A nanobody against a KTSC domain-containing protein

The site on this KTSC domain-containing protein from Hyphomicrobiales asks a binder to handle charge and nonpolar surface side by side. Its helical part carries glutamates, its loops carry arginines, and leucine, isoleucine and aromatic side chains lie among them. A binder has to cover the nonpolar groups without leaving the charged ones cut off from both water and a partner.

Target sequence: MGIKKVVGGLRYDTTKAEAVCRYERGYPRDFEYEDTTLYRTSGGRFFLAGEGGARSRWAERVSGGLQGGEGLIPITVEGAREFAEQHADAETVERFFAVEGA

Starting nanobody (VHH, 124 residues): EVQLVESGGGLVKPGGSLRLSCAASGFTFSDYFMAWFRQAPGKEREFVSAISRYGLTNYADSVKGRFTISRDNAKNSLYLQMNSLRAEDTAVYYCAATSDYAWLFPREFLWDYWGQGTLVTVSS

Predicted complex (target, then binder):
Amino acid sequence: MGIKKVVGGLRYDTTKAEAVCRYERGYPRDFEYEDTTLYRTSGGRFFLAGEGGARSRWAERVSGGLQGGEGLIPITVEGAREFAEQHADAETVERFFAVEGA
Amino acid sequence: EVQLVESGGGLVKPGGSLRLSCAASGFTFSDYFMAWFRQAPGKEREFVSAISRYGLTNYADSVKGRFTISRDNAKNSLYLQMNSLRAEDTAVYYCAATSDYAWLFPREFLWDYWGQGTLVTVSS
């Protein structure tokens, strides 16, 4: 299915947004497992969404410690650019962000 | 080898200010996300602030408006300006670094490199 969340009166939905780039680590049952995707909405907003193990950014605090979880966090254009420059190739970055020649 | 060395800690009265520094070496500083964490006696280490490679900042609620994180890529240095200090700010402050996207996520295990810490004591 997908990850859906309402933040600041806006609905974010991974099934209706365009995936920009993806970061994966490990396998689903690993503590350090992570599967994080940067998305852009049709309205031009960006968010990160994904899932992971108890030692990932998506971990959930529960009684007795942390467990694996999933989540979604809206981010600014500048934060999205920074994530994409780290995890996507140049063509992808240029498709979604303004780029100057060096 | 990566090294992070904190300095600037000390004894200060409530309401006072301190500026912490972290000198970094062993990696390309401008490629790294940087953070400050702190650990009070008998407590778990907690997030204070982080700064992205591009200067975007994140702060724990307990320090917003009082603390300012900054970085100087030319000097390979990270800073924390601490104003309006309170007794509850007493802790060992740690510099941390990672090359992964982490500045929005206040989980200590996301940070690869750590300094040895500098002690800040806020007391009359």

Every structure and every judgement of binding here comes from computation, with no experimental measurement behind it. Residues are numbered sequentially along each chain rather than by an antibody scheme. Each variant is made from the running best and compared with it, beginning with the starting design.

1. F105L changes a CDR3 phenylalanine that rests against the target's Leu48, Arg57, Trp58 and Ile73. The modelled interface deteriorates sharply, and no reliable binding pose emerges. Leucine is also hydrophobic, but it probably lacks the reach and flat face needed to span this patch.

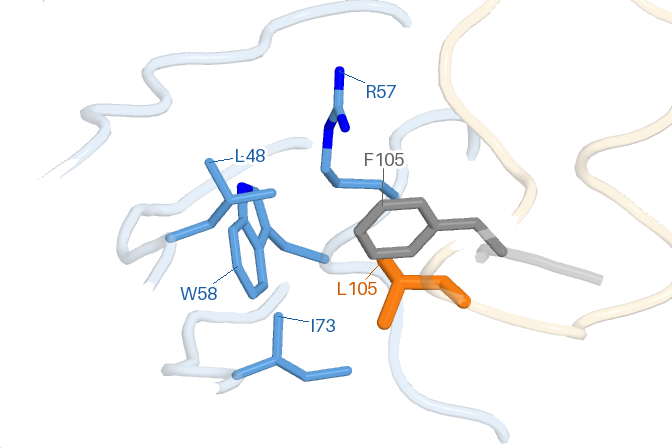
F105L near target Leu48, Arg57, Trp58 and Ile73, with the old side chain in gray, the new one in orange and target residues in blue. Dashes in these pictures mark polar contacts in a single prediction; only those that persist from model to model count as bonds in the text.

2. L56S+Y101L alters CDR2 and CDR3 together. Binder Leu56 touches target Glu78, while binder Tyr101 lies against target Leu48, Glu82 and Phe83 and hydrogen-bonds to the Gly79 backbone and, through its own backbone, to Arg57. By the model, this variant is far less likely to bind. It cannot be placed with confidence. Both changes remove packing surface, and either could be responsible.

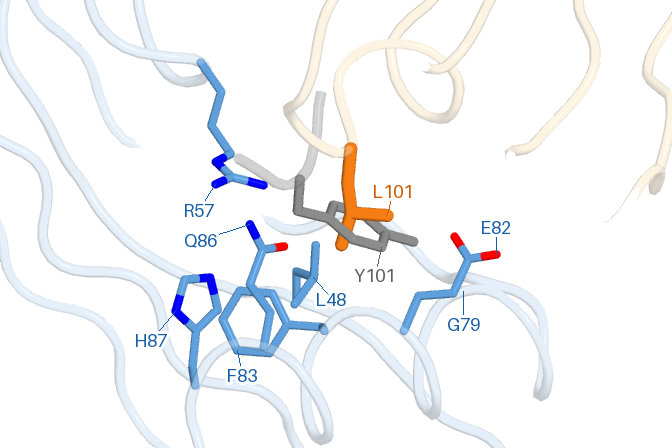
Y101L among target residues including Leu48, Arg57, Gly79, Glu82 and Phe83.

3. E108D shortens an acidic CDR3 side chain that has no lasting contact with the target. The modelled interface improves, and this variant becomes the running best. Asp108 makes no steady contact either, so the contacts do not explain the gain; an effect on the loop's shape is one possibility. E108D is carried forward.

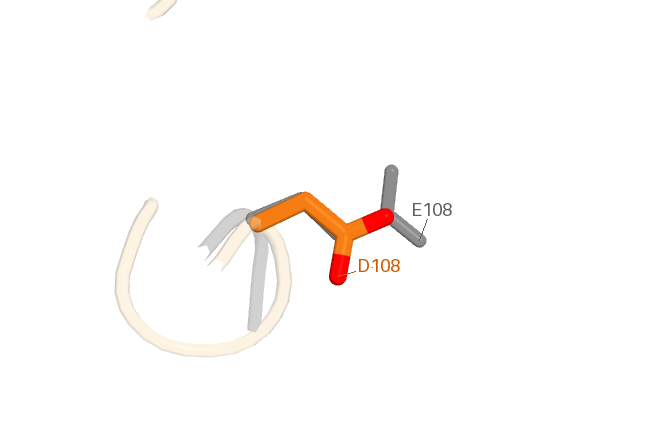
E108D on the binder, with no target residue near enough to be drawn.

4. L104M replaces the CDR3 leucine that leans on target Ile75. The change is expected to reduce affinity greatly, and it leaves no dependable pose to inspect. Methionine is similarly nonpolar but unbranched and more flexible, so leucine's shape may matter, either against Ile75 or within the loop.

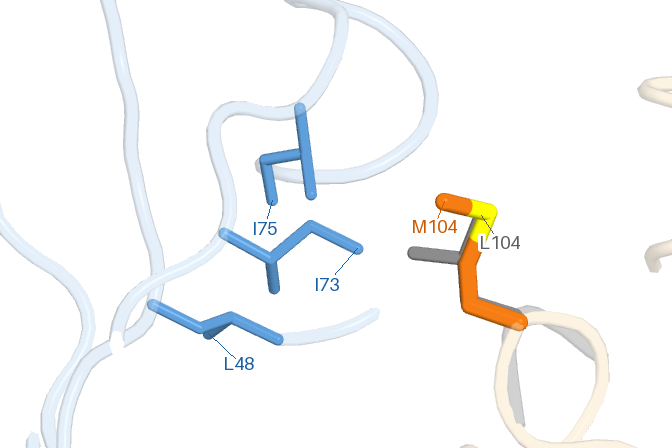
L104M beside target Leu48, Ile73 and Ile75.

5. F105Y adds a hydroxyl to the binder ring that meets target Leu48, Arg57, Trp58 and Ile73. The model rates the variant much less likely to bind and finds no convincing placement. The hydroxyl may crowd the patch or be buried without a partner. Together with F105L, this suggests a need for an aromatic ring with a nonpolar tip.

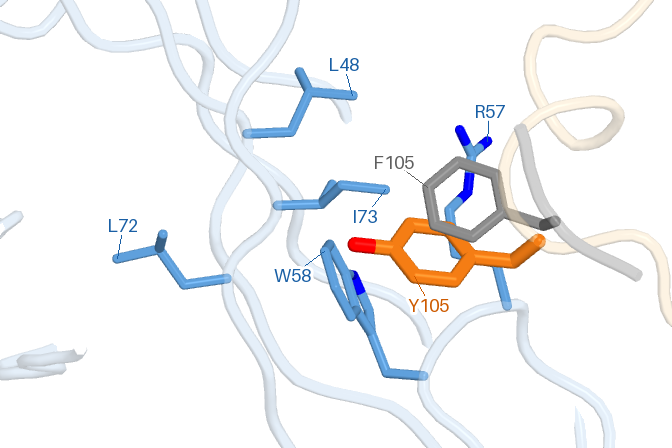
F105Y laid onto the earlier design's pose, with target Leu48, Arg57, Trp58, Leu72 and Ile73.

6. S99T+F109Q changes two CDR3 residues: Ser99, whose backbone hydrogen-bonds to target Gln86, and Phe109, which covers target Arg55, Ser56 and Leu66. A large loss of affinity is expected, and the binding geometry becomes uncertain. Glutamine gives up the aromatic face, while threonine's branch could strain the backbone. This variant cannot separate the two effects.

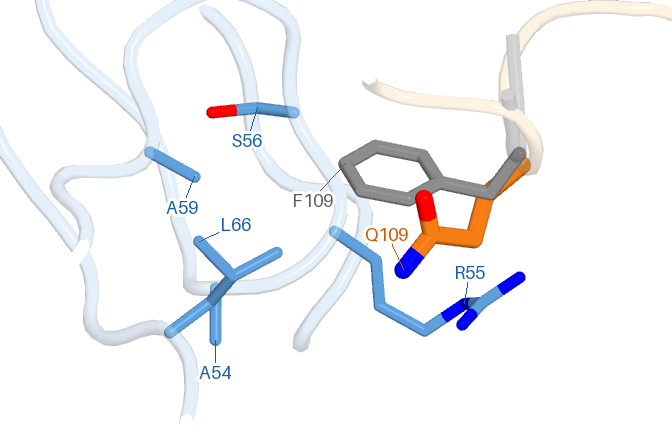
F109Q laid onto the earlier design's pose, near target residues including Arg55, Ser56 and Leu66.

7. Y54R puts a positive charge in place of the CDR2 tyrosine that lies along target Glu82 and Glu85 and hydrogen-bonds to the latter. The modelled interface deteriorates severely, with no trustworthy pose remaining. Although the nearby glutamates offer opposite charge, that attraction apparently does not make up for the fit of the tyrosine ring.

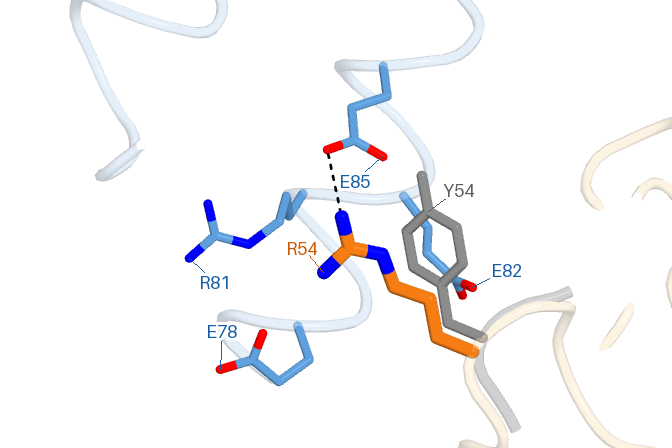
Y54R facing target Glu78, Arg81, Glu82 and Glu85.

8. F33N exchanges the CDR1 ring that presses on target Glu82 for a small amide. Binding becomes far less likely, by the model, which settles on no clear arrangement of the two proteins. A glutamate has a nonpolar stem as well as a charged tip, and asparagine is probably too short and polar to cover it.

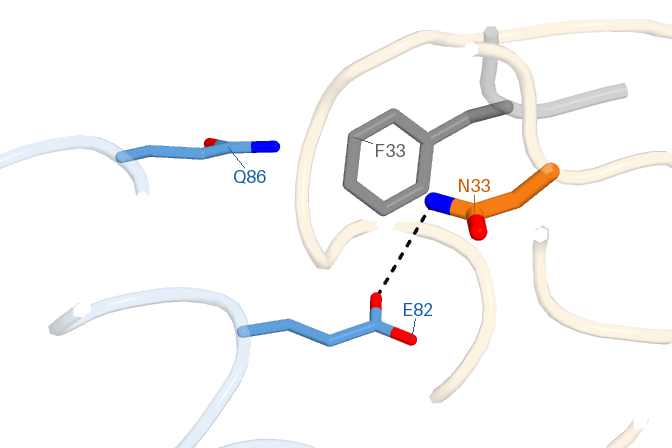
F33N next to target Glu82 and Gln86.

9. F109W enlarges the binder ring that sits on target Arg55, Ser56 and Leu66. This is expected to reduce affinity substantially. Without a credible pose the cause is uncertain, but the bulkier indole may not fit against these loop residues. Aromatic character alone does not appear to be enough here.

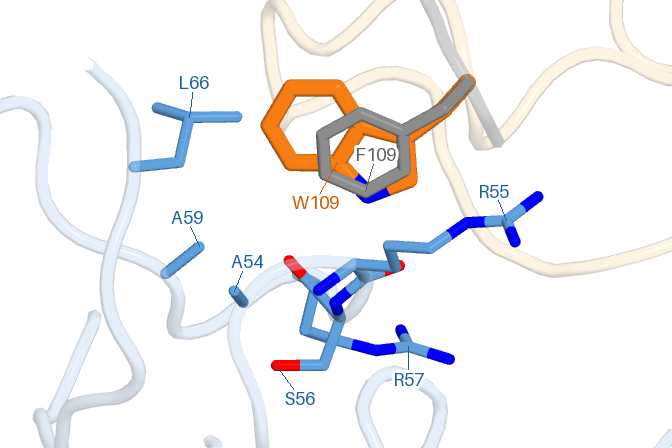
F109W with target Ala54, Arg55, Ser56, Arg57, Ala59 and Leu66.

10. F33Y+Y54R changes binder Phe33, which touches target Glu82, and binder Tyr54, which touches Glu82 and Glu85. The modelled interface deteriorates. Tyr33 hydrogen-bonds to target Glu82 and Gln86. Arg54 forms a salt bridge with Glu85 and meets Glu82 through packing and a backbone hydrogen bond, but it also comes close to the target's positively charged Arg81. Meanwhile, binder Arg53 loses its packing and backbone-mediated hydrogen bonds with Glu82. Repulsion and the disturbed neighbour plausibly outweigh the new bonds. The setback is smaller than with Y54R alone, so Tyr33 seems to help alongside Arg54, though its effect alone is unknown.

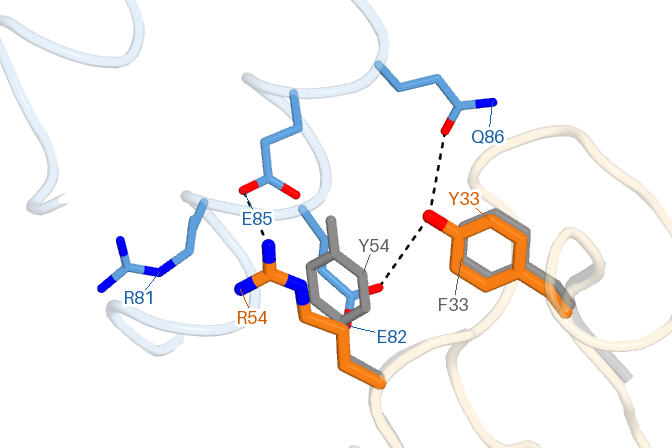
F33Y+Y54R with target Arg81, Glu82, Glu85 and Gln86.

11. Y101L+F109T removes two CDR3 rings, the first lying against target Leu48, Glu82 and Phe83 and the second against Arg55, Ser56 and Leu66. The variant is much less likely to bind, by the model, and has no well-defined pose. Lost aromatic packing would fit this result and those of variants 2 and 6, although none of them isolates a single change.

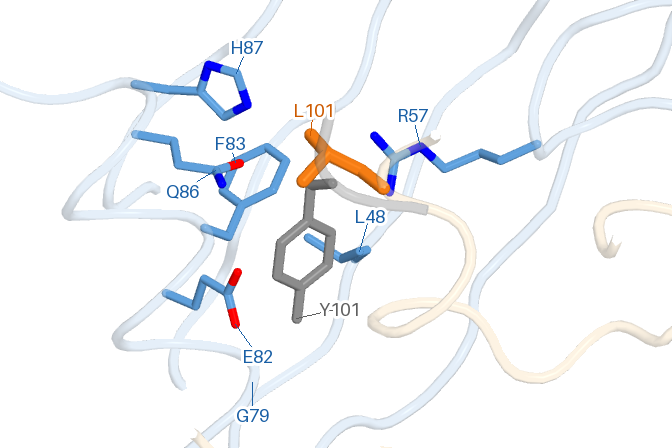
Y101L shown with target Leu48, Arg57, Gly79, Glu82, Phe83, Gln86 and His87.

12. S52N+L56W enlarges two CDR2 residues: Ser52, which hydrogen-bonds to target Glu82, and Leu56, which rests on target Glu78. Predicted affinity falls steeply, and the model cannot position the binder reliably. Added bulk may keep CDR2 from seating against the helix, with either change or both at fault.

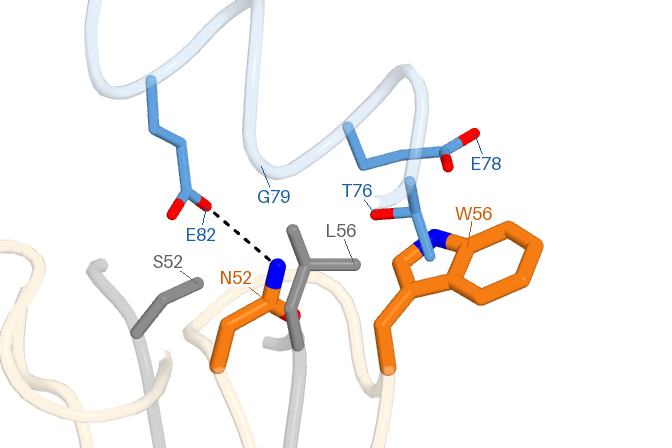
S52N+L56W near target Thr76, Glu78, Gly79 and Glu82.

13. Y101F+R107H acts on CDR3. Tyr101 contacts target Leu48, Arg57, Glu82 and Phe83 and hydrogen-bonds to the Gly79 backbone; Arg107 bonds to the backbone of target Ala59 and touches Leu66. The pair is expected to enhance affinity, and both changes join E108D in the running best. Phe101 gives up the Gly79 bond but keeps the packing, and its backbone now bonds to Gln86 as well as Arg57. His107 lies against target Arg57 and Ala59 and hydrogen-bonds to both backbones. The Leu66 contact at this position disappears, as does the contact of binder Phe105 with target Leu48. A compact histidine may suit the target loop, and the ring at 101 may settle better without its hydroxyl, but the credit belongs to the pair.

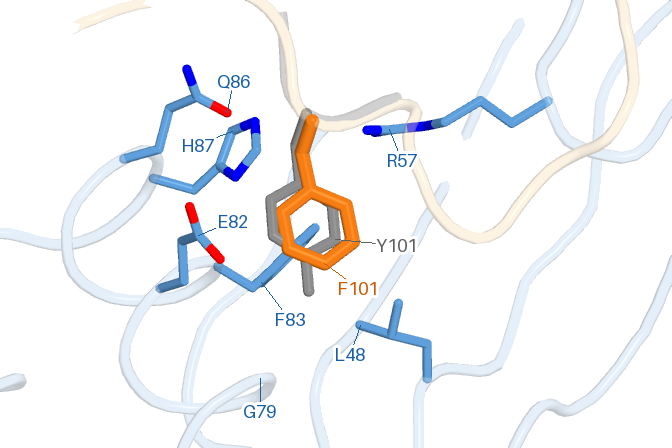
Y101F among target residues including Leu48, Arg57, Gly79, Phe83 and Gln86.

14. S52N+S99V replaces two binder serines: Ser52, hydrogen-bonded to target Glu82, and Ser99, bonded through its backbone to target Gln86. The modelled interface deteriorates greatly. Yet both bonds persist, Asn52 adds packing against Glu82, and binder Trp103 gains a hydrogen bond to that glutamate. The contacts do not account for the result, though strain from the larger side chains is conceivable.

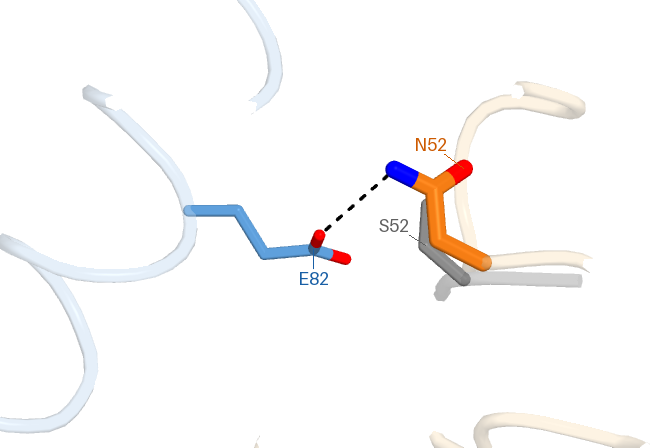
S52N beside target Glu82.

15. F33L puts a smaller aliphatic side chain in place of the CDR1 ring on target Glu82. By the model, the variant is less likely to bind. Leu33 only grazes Glu82, which suggests, in line with F33N, that this position needs the reach of a ring.

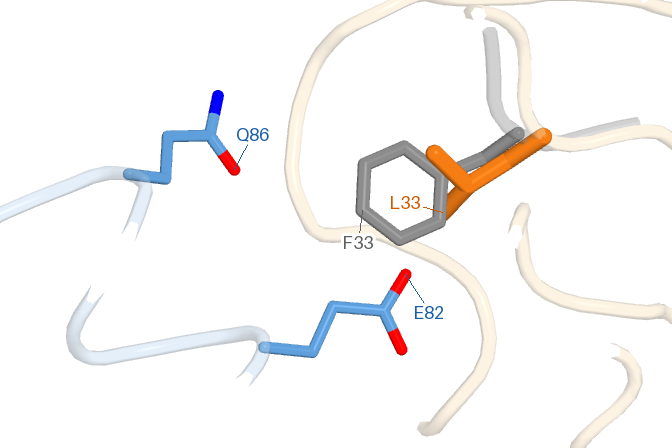
F33L near target Glu82 and Gln86.

16. F101Y+L110M returns the hydroxyl to the binder ring against target Leu48, Glu82 and Phe83, and changes the CDR3 leucine that touches target Arg57. The combination is expected to reduce affinity. Tyr101 regains the bond to the Gly79 backbone, and Met110 still touches Arg57. Binder Phe105 recovers its Leu48 contact, and binder Tyr54 gains a backbone hydrogen bond to Glu82. These additions do not explain the decline. Burying a hydroxyl or ordering a flexible methionine could carry a cost, but neither change is tested alone.

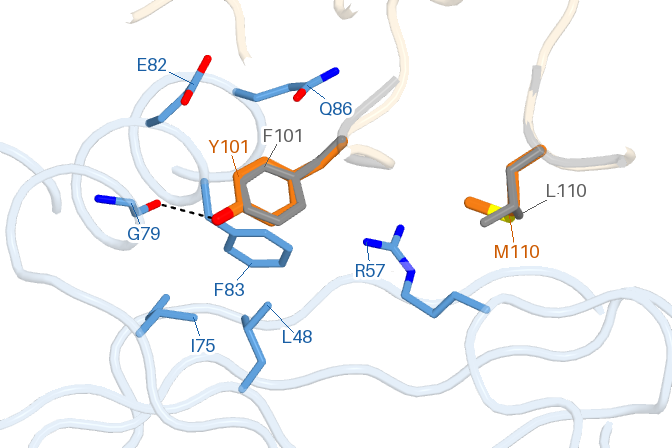
F101Y+L110M with target residues including Leu48, Arg57, Gly79, Glu82 and Phe83.

The best design overall is variant 13, which differs from the start by Y101F+R107H+E108D. By the model, it is far more likely to bind than the starting design, and its predicted interface is moderately confident.

Final sequence: EVQLVESGGGLVKPGGSLRLSCAASGFTFSDYFMAWFRQAPGKEREFVSAISRYGLTNYADSVKGRFTISRDNAKNSLYLQMNSLRAEDTAVYYCAATSDFAWLFPHDFLWDYWGQGTLVTVSS

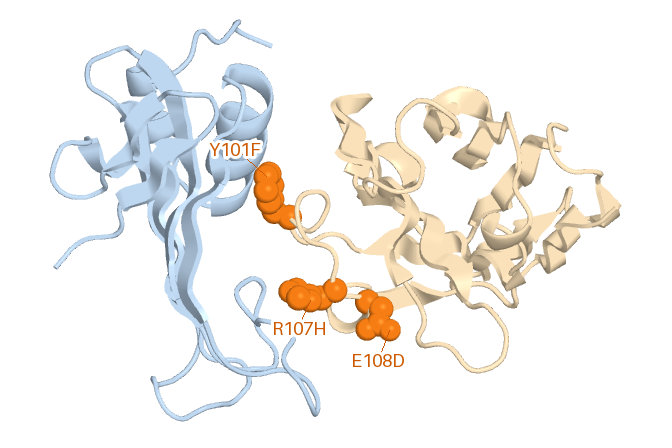
The whole final complex, with the target in pale blue, the binder in pale orange and the side chains changed by Y101F+R107H+E108D as orange spheres.

On the helical side of the site, the predictions favor a close fit around target Glu82. The binder supplies a ring at Phe33, a small hydrogen-bonding side chain at Ser52 and a salt bridge from Arg53. Binder Tyr54 extends the contact to target Glu85, Leu56 covers target Glu78, and the Ser99 backbone meets target Gln86. Arginine at 54 is disfavored despite the acidic surface, possibly because target Arg81 is so near.

Across the strands and loops, the predictions favor phenylalanine at binder positions 101, 105 and 109, with histidine at 107 accompanying Phe101. They also favor leucine at 110 against target Arg57, and leucine at 104 and aspartate at 108, although those two make no steady target contact in the final model. Framework Glu44 forms a salt bridge with target Arg61 that no variant tests.

The clearest changes to avoid, on these predictions, are removing the ring at 33 or 105, adding a hydroxyl at 105, enlarging the ring at 109 and placing methionine at 104. Larger residues at 52 and 99, replacements at 56 and 110, and nonaromatic residues at 101 and 109 also fare poorly, though only in paired changes. Throughout, the model appears to favor side chains of closely matched size and shape over the mere addition of hydrogen bonds or charge.